User: The target is a DUF4476 domain-containing protein from a Gemmatimonadota bacterium.

Target sequence: MLKIGVKLGWNFPAIRDDDLISYAEVCSSDRDRNEMMEVVAPHFEGGFTQWSATRLLWAFTFDSGRLDAVELFQEELQELSEQDRRYILREFSQGSSREKAEELLLR

Starting binder: SVEEVLSSPRIQRLFSILADYGEKDPERFLKLVARLFINEKLFKLMKDNAPPEFKARLKTILEENSEEEIRKALSGLPEKDVDTVLSNIKEIAS

Backbone model:
Amino acid sequence: MLKIGVKLGWNFPAIRDDDLISYAEVCSSDRDRNEMMEVVAPHFEGGFTQWSATRLLWAFTFDSGRLDAVELFQEELQELSEQDRRYILREFSQGSSREKAEELLLR
Amino acid sequence: SVEEVLSSPRIQRLFSILADYGEKDPERFLKLVARLFINEKLFKLMKDNAPPEFKARLKTILEENSEEEIRKALSGLPEKDVDTVLSNIKEIAS
């Protein structure tokens, strides 16, 4: 089993929340952003802050893209405090998108 | 800007992820890369910064598949974009 090269990131170093934000920002559509997030997510370590989660959602244009990102990173976002999770829900328009995001993050 | 957001270390990490992903799922890799290469500024940045392993992945895909098979994998794009993207892939792989 290959141990040292993988742990030292020779084929791939761990990425952090500001890397995710950058990779989302360089895409030109939410479809591409969601596909990019799916590709890079297995390498994501370190979790989010309230601010970096907010910035990631800001990279998306539409609530549907934001909702897909919340679902993809649900486990990491649930590690934020309830206050922080309620704060990032402000990025969704009131209505069905916010209700769905609330189901993912508060329930 | 794209150049500011994807400065050298960050873009190299992305290339490593994409090249490794291309080994696991070549069709999905090709579709993602193709959609990125439609953006002229992003394509130029990626071309100028592509490491050998990324170029090798694209070259392998071009060598192991017919142009017809590659175009079929890209059929989700408008036809005009497929021609542009295929040219861009060949340029980076060269």
């Amino acid at each position: 089993m290959l141990k040292i090269g993988v742990k030292l990131g020779w084929n791939f170093p761990a990425i952090r929340d500001d890397d995710l934000i950058s990779y989302a920002e360089v895409c030109s559509s939410d479809r591409d952003r969601n596909e990019m997030m799916e590709v890079v997510a297995p390498h994501f370590e370190g979790g989010f802050t309230q601010w970096s989660a907010t910035r990631l959602l800001w990279a998306f244009t539409f609530d549907s893209g934001r909702l897909d990102a919340v679902e993809l990173f649900q486990e990491e976002l649930q590690e934020l405090s309830e206050q922080d999770r309620r704060y990032i829900l402000r990025e969704f328009s009131q209505g069905s998108s916010r209700e769905k995001a609330e189901e993912l993050l508060l329930r | 800007s794209v150049e500011e957001v994807l400065s050298s270390p960050r873009i190299q990490r992305l290339f490593s992820i994409l090249a490794d992903y291309g080994e696991k799922d070549p069709e999905r890799f090709l579709k993602l890369v193709a959609r990125l290469f439609i953006n002229e500024k992003l394509f130029k940045l990626m071309k100028d910064n592509a490491p050998p392993e990324f170029k090798a992945r694209l070259k392998t895909i071009l060598e192991e598949n017919s142009e017809e098979e590659i175009r079929k994998a890209l059929s989700g794009l408008p036809e005009k974009d497929v021609d542009t993207v295929l040219s861009n892939i060949k340029e980076i792989a060269s």

All structures and binding effects here are computed, not measured.

The first round swaps the binder's R to Q at position 13 and L to F at position 18. R13 touches target P13 and salt-bridges target D19, while L18 grazes target V39. Is this a predicted upgrade or downgrade?

Expert: A large downgrade. No reliable bound structure emerges, so the starting design stays. Lost charge or added bulk might be responsible, but the paired swaps cannot be separated.

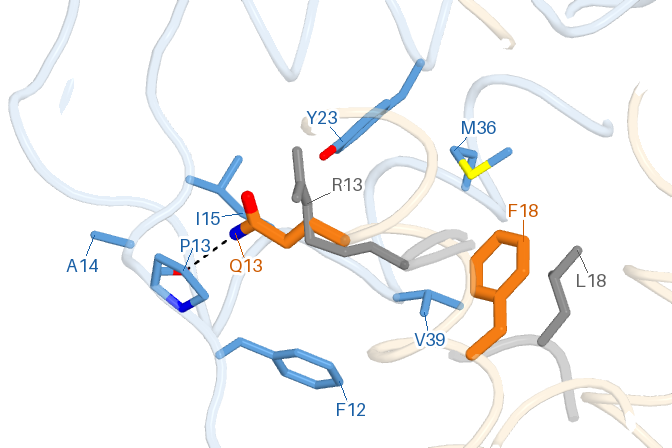
R to Q at 13 and L to F at 18 near target P13 and V39, with old side chains gray, new ones orange and target residues blue. The close-ups each come from a single predicted structure, whose polar contacts are dashed; some don't hold up in repeat predictions, and the text doesn't count them.

User: Does R to E at position 13, the partner of target D19, weaken predicted binding?

Expert: Yes, greatly. The binder finds no convincing placement, probably because glutamate and D19 repel each other.

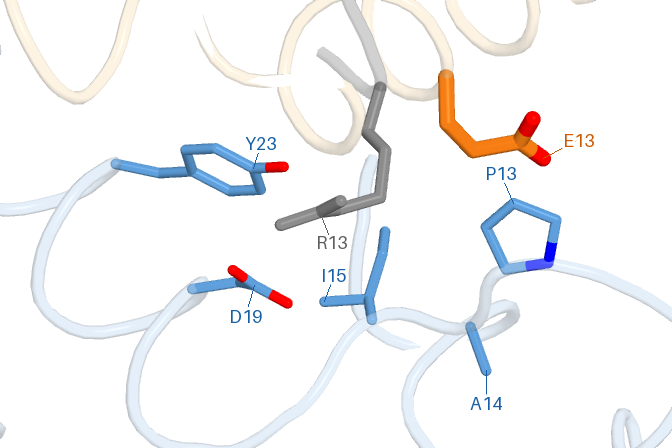
R to E at 13, with target P13 and D19.

User: Take R to E at position 13 plus L to P at position 32, where leucine rests on target M36. True or false: predicted binding weakens.

Expert: True, sharply, with no dependable complex. Proline could disrupt the binder's third helix, but the glutamate already does comparable damage alone.

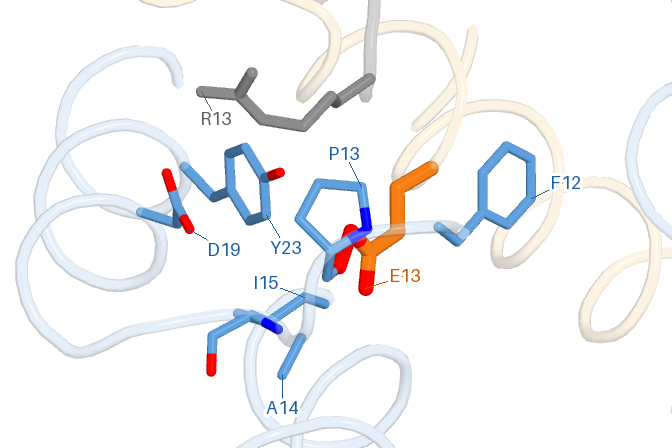
R to E at 13, with target F12, P13 and D19.

User: L14 contacts target Y23 and M36, and L32 also meets M36. How do L to V at position 14 and L to A at position 32 look?

Expert: Very poor; predicted binding deteriorates and the placement becomes uncertain. Both swaps shorten hydrophobic side chains, plausibly leaving M36 underpacked, though neither is tested alone.

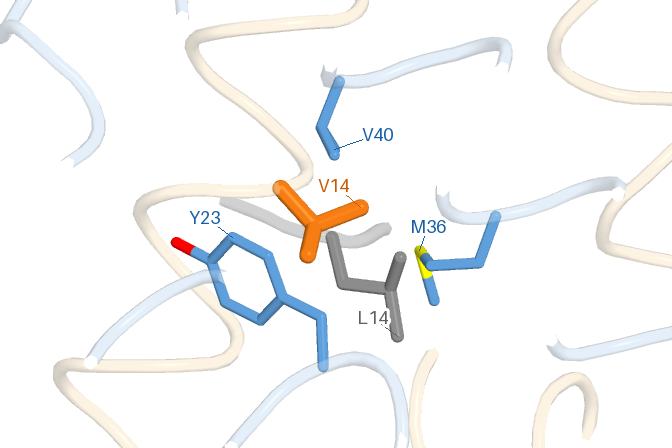
L to V at 14, with target Y23, M36 and V40.

User: V5 lies against target S22 and V26. Is V to P at position 5, with L to K at position 32 beside target M36, an upgrade or a downgrade?

Expert: A large predicted downgrade, again without a trustworthy structure. Proline may distort the first helix, lysine may suit the methionine poorly, or both.

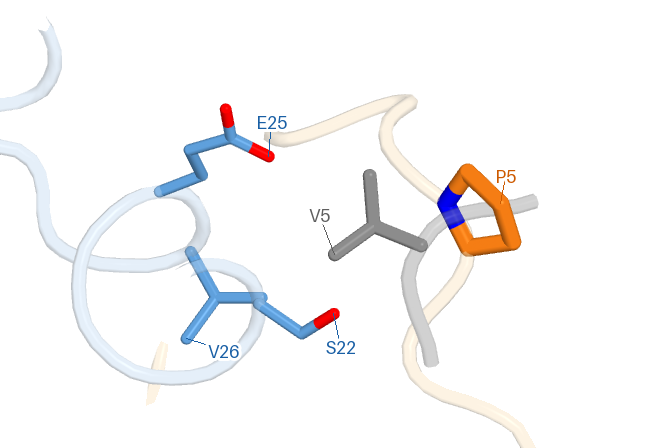
V to P at 5, with target S22, E25 and V26.

User: R10 salt-bridges target D19, and both packs against and hydrogen-bonds with target S22 and Y23. Y21 touches target V39. Do R to K at position 10 and Y to F at position 21 weaken binding?

Expert: No, it is predicted to strengthen, making this the best design so far. K10 pairs with target D18 and keeps the hydrogen bonds, F21 stays on V39, and binder V5 gains a backbone hydrogen bond to S22. Shedding a hydroxyl may suit the nonpolar valine, but neither swap can take sole credit.

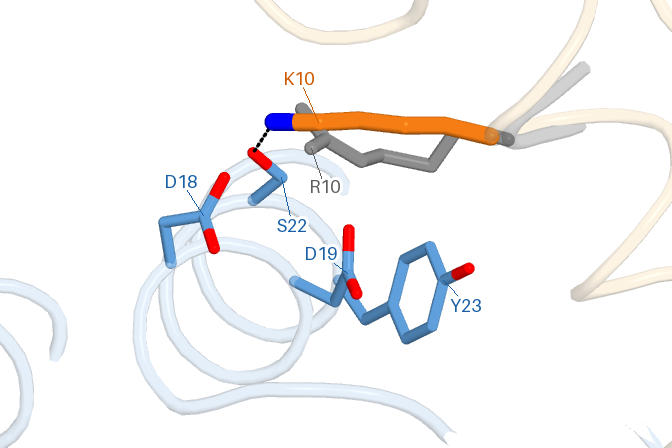
R to K at 10, with target D18, D19, S22 and Y23.

User: Binder E64 has no steady target contact. True or false: E to L at position 64 weakens binding.

Expert: False, predicted binding improves, and the swap is kept. L64 settles against target K3 and I4, while binder E23 reaches target I4 and K7, and binder P26 meets target L2. Leucine probably offers the target's N-terminal stretch a better nonpolar surface.

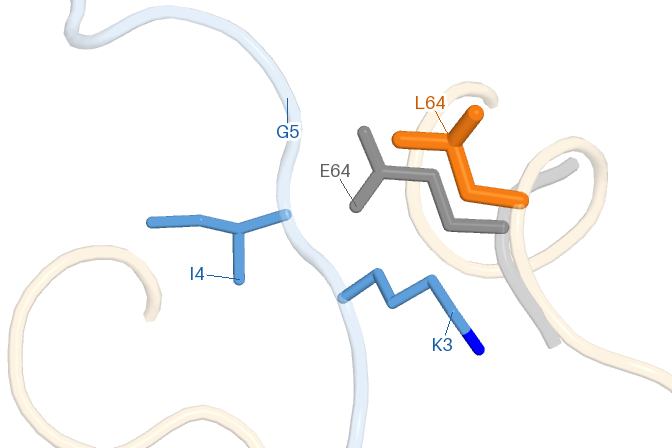
E to L at 64, with target K3, I4 and G5 and the old binder overlaid on the new pose.

User: Binder R28 forms salt bridges with target E35 and E38. How does R to Y at position 28 look?

Expert: Poor, with a steep predicted decline. Tyrosine only leans on E35. Binder L32 loses target E35 and M36, and binder L14 loses its backbone hydrogen bond to target Y23. The acidic pair apparently needs a positive partner, which may also steady neighboring contacts.

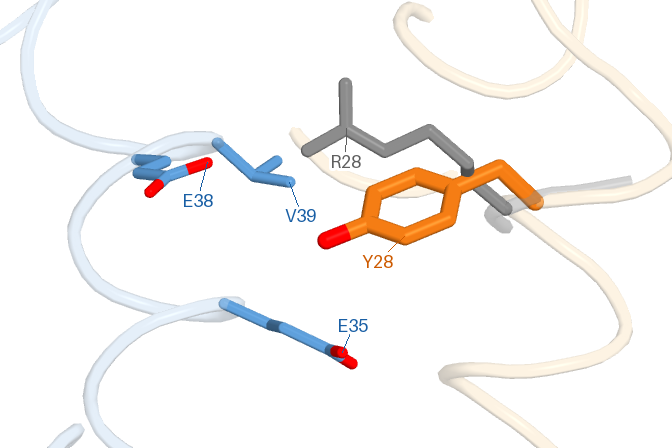
R to Y at 28, with target E35, E38 and V39.

User: K10 pairs with target D18 and hydrogen-bonds to S22 and Y23. Is K to R at position 10 an upgrade or a downgrade?

Expert: Neither; a sideways move in the predictions, so lysine stays. Arginine bridges to D19 instead and preserves the hydrogen bonds, while binder I17 loses target P13. Either positive side chain seems to serve, hinting that F21 contributes to the earlier gain.

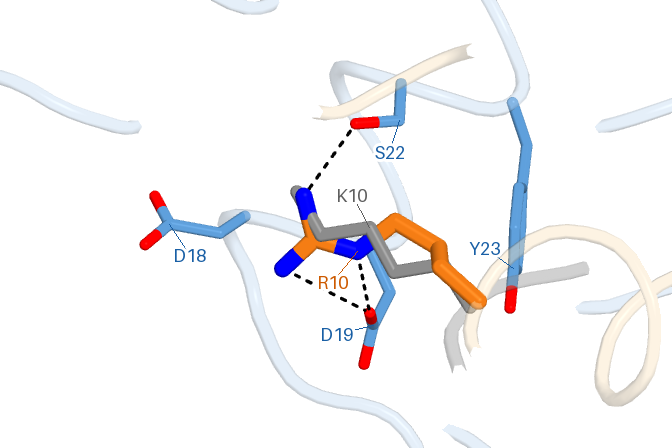
K to R at 10, with target D18, D19, S22 and Y23.

User: Binder S16 touches target P13. Does S to L at position 16 weaken binding?

Expert: No, predicted binding is essentially unchanged, and serine stays. Leucine also touches P13, but binder I17 no longer does, possibly offsetting any benefit.

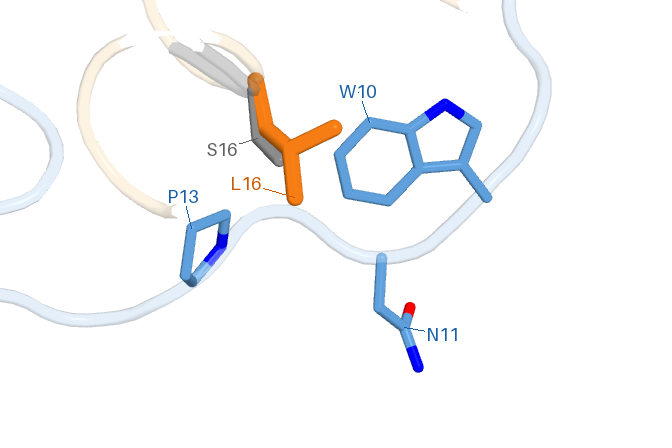
S to L at 16, with target W10, N11 and P13.

User: Now combine K to R at position 10, facing target D18, with E to Q at position 23. Binder E23 contacts target I4 and K7 and hydrogen-bonds to the backbone of target L8. True or false: binding weakens.

Expert: False; it barely shifts in the predictions, and neither swap is kept. R10 again bridges to D19, while Q23 retains only I4, suggesting its other contacts matter little.

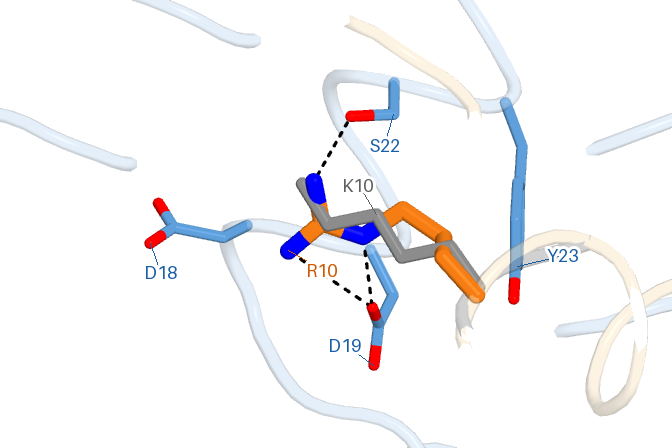
K to R at 10, with target D18, D19, S22 and Y23.

User: Binder L36 sits against target M36. How does L to F at position 36 look?

Expert: Very poor; predicted binding deteriorates and no credible complex forms. The rigid ring is probably too bulky for this space.

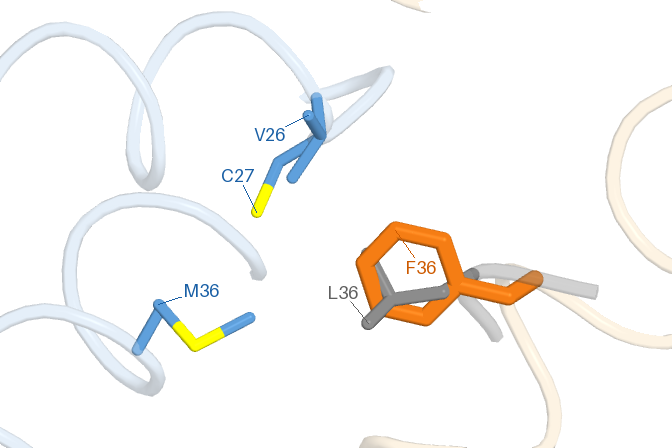
L to F at 36, with target V26, C27 and M36.

User: Binder I11 makes no lasting target contact. Is I to G at position 11 an upgrade or a downgrade?

Expert: A predicted upgrade, and now the best design so far. Glycine makes no steady contact either, but the binder repositions. Its V2 meets target V26, K10 adds a salt bridge to target D19, and N39 hydrogen-bonds to target S28. Meanwhile, binder L6 leaves target Y23 and V26, and V5 loses its hydrogen bond to S22. The effect looks indirect, perhaps from the helices repacking.

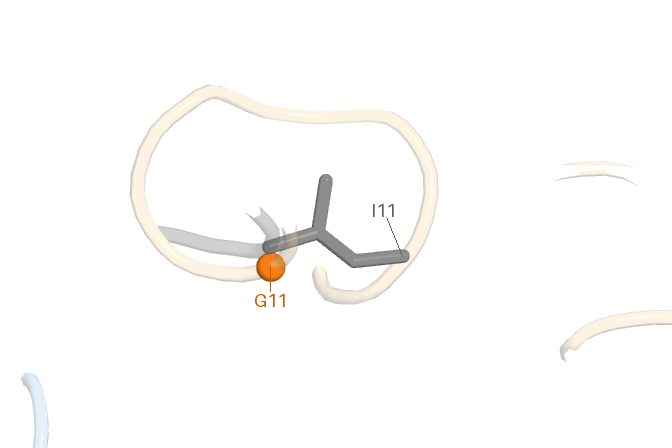
I to G at 11, with no target residue close enough to draw.

User: R13 still touches target P13 and pairs with D19. Does R to Q at position 13, by itself, weaken binding?

Expert: No, predicted binding holds about level, and arginine stays. Glutamine hydrogen-bonds to the P13 backbone and contacts target I15, perhaps compensating for the salt bridge. That casts suspicion on F18 in the first round, although the binder has since changed.

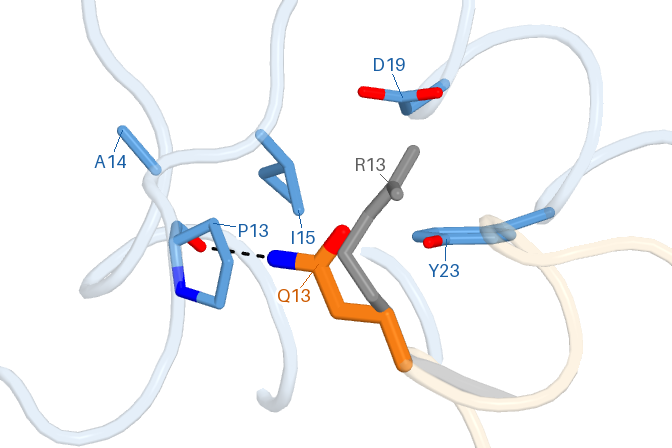
R to Q at 13, with target P13, I15 and D19.

User: Consider R to N at position 13, by target P13 and D19, plus R to M at position 35. Binder R35 salt-bridges target D32 but also presses against the like-charged target R31. True or false: binding weakens.

Expert: True, it is predicted to weaken, so both swaps are dropped. N13 touches P13 and hydrogen-bonds to its backbone, while M35 only brushes R31 and D32. Binder E23 and P26 gain contacts near the target's N-terminus. Since glutamine is tolerated at 13, losing the D32 pairing is the likelier cause, though asparagine is untested alone.

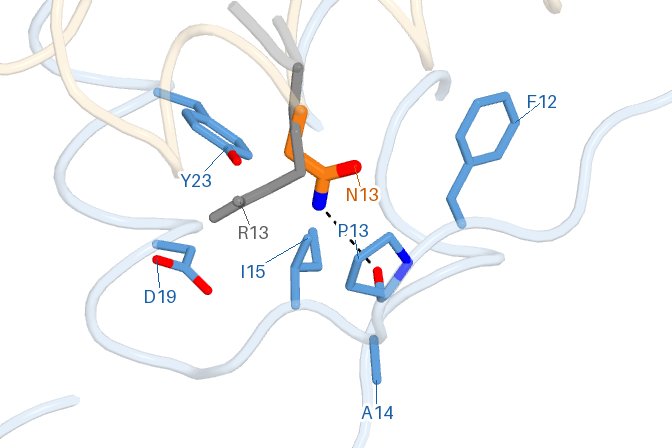
R to N at 13, with target P13, I15 and D19.

User: Binder V5 rests on target S22. How does V to T at position 5 look?

Expert: Unremarkable, with predicted binding about the same, so valine stays. Threonine touches S22 and Y23, and its similar shape probably explains the tolerance.

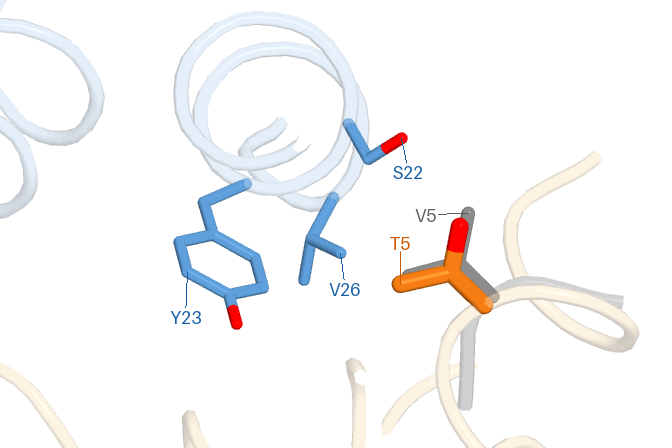
V to T at 5, with target S22, Y23 and V26.

User: Which design is best overall, and what does this target want?

Expert: The best carries K10, G11, F21 and L64, and is predicted to bind far better than the start: SVEEVLSSPKGQRLFSILADFGEKDPERFLKLVARLFINEKLFKLMKDNAPPEFKARLKTILELNSEEEIRKALSGLPEKDVDTVLSNIKEIAS

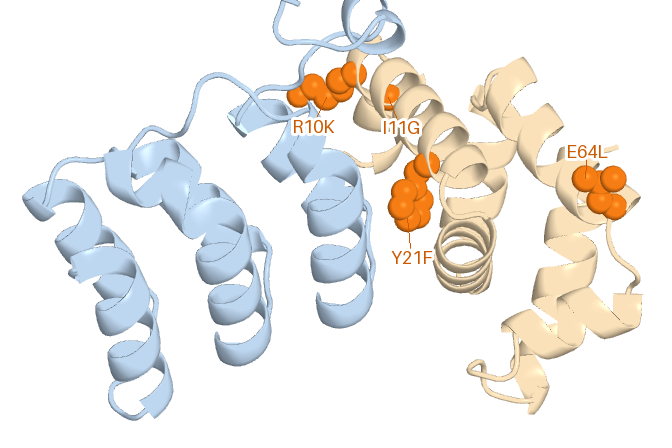
The whole final complex, with the target pale blue, the binder pale orange and changed side chains as orange spheres.

The predictions favor a hydrophobic center flanked by positive charges. Binder L14 and L32 cover target M36, I17 meets target V40 and H43, F21 meets target V39, and L36 now lies against target C27. Binder V2 and L42 cover target V26.

Around these, the models favor lysine or arginine at 10 for target D18 and D19, arginine at 28 for target E35 and E38, and probably arginine at 35 for target D32. Position 13 accepts arginine or glutamine. Glycine at 11 seems to help indirectly, and leucine at 64 helps too, although its contacts are not evident in the final interface.

The swaps to avoid, on these predictions, are glutamate at 13, tyrosine at 28 and phenylalanine at 36. Helix prolines, phenylalanine at 18, and smaller or charged residues in the hydrophobic center are also suspect, but appear only in paired swaps.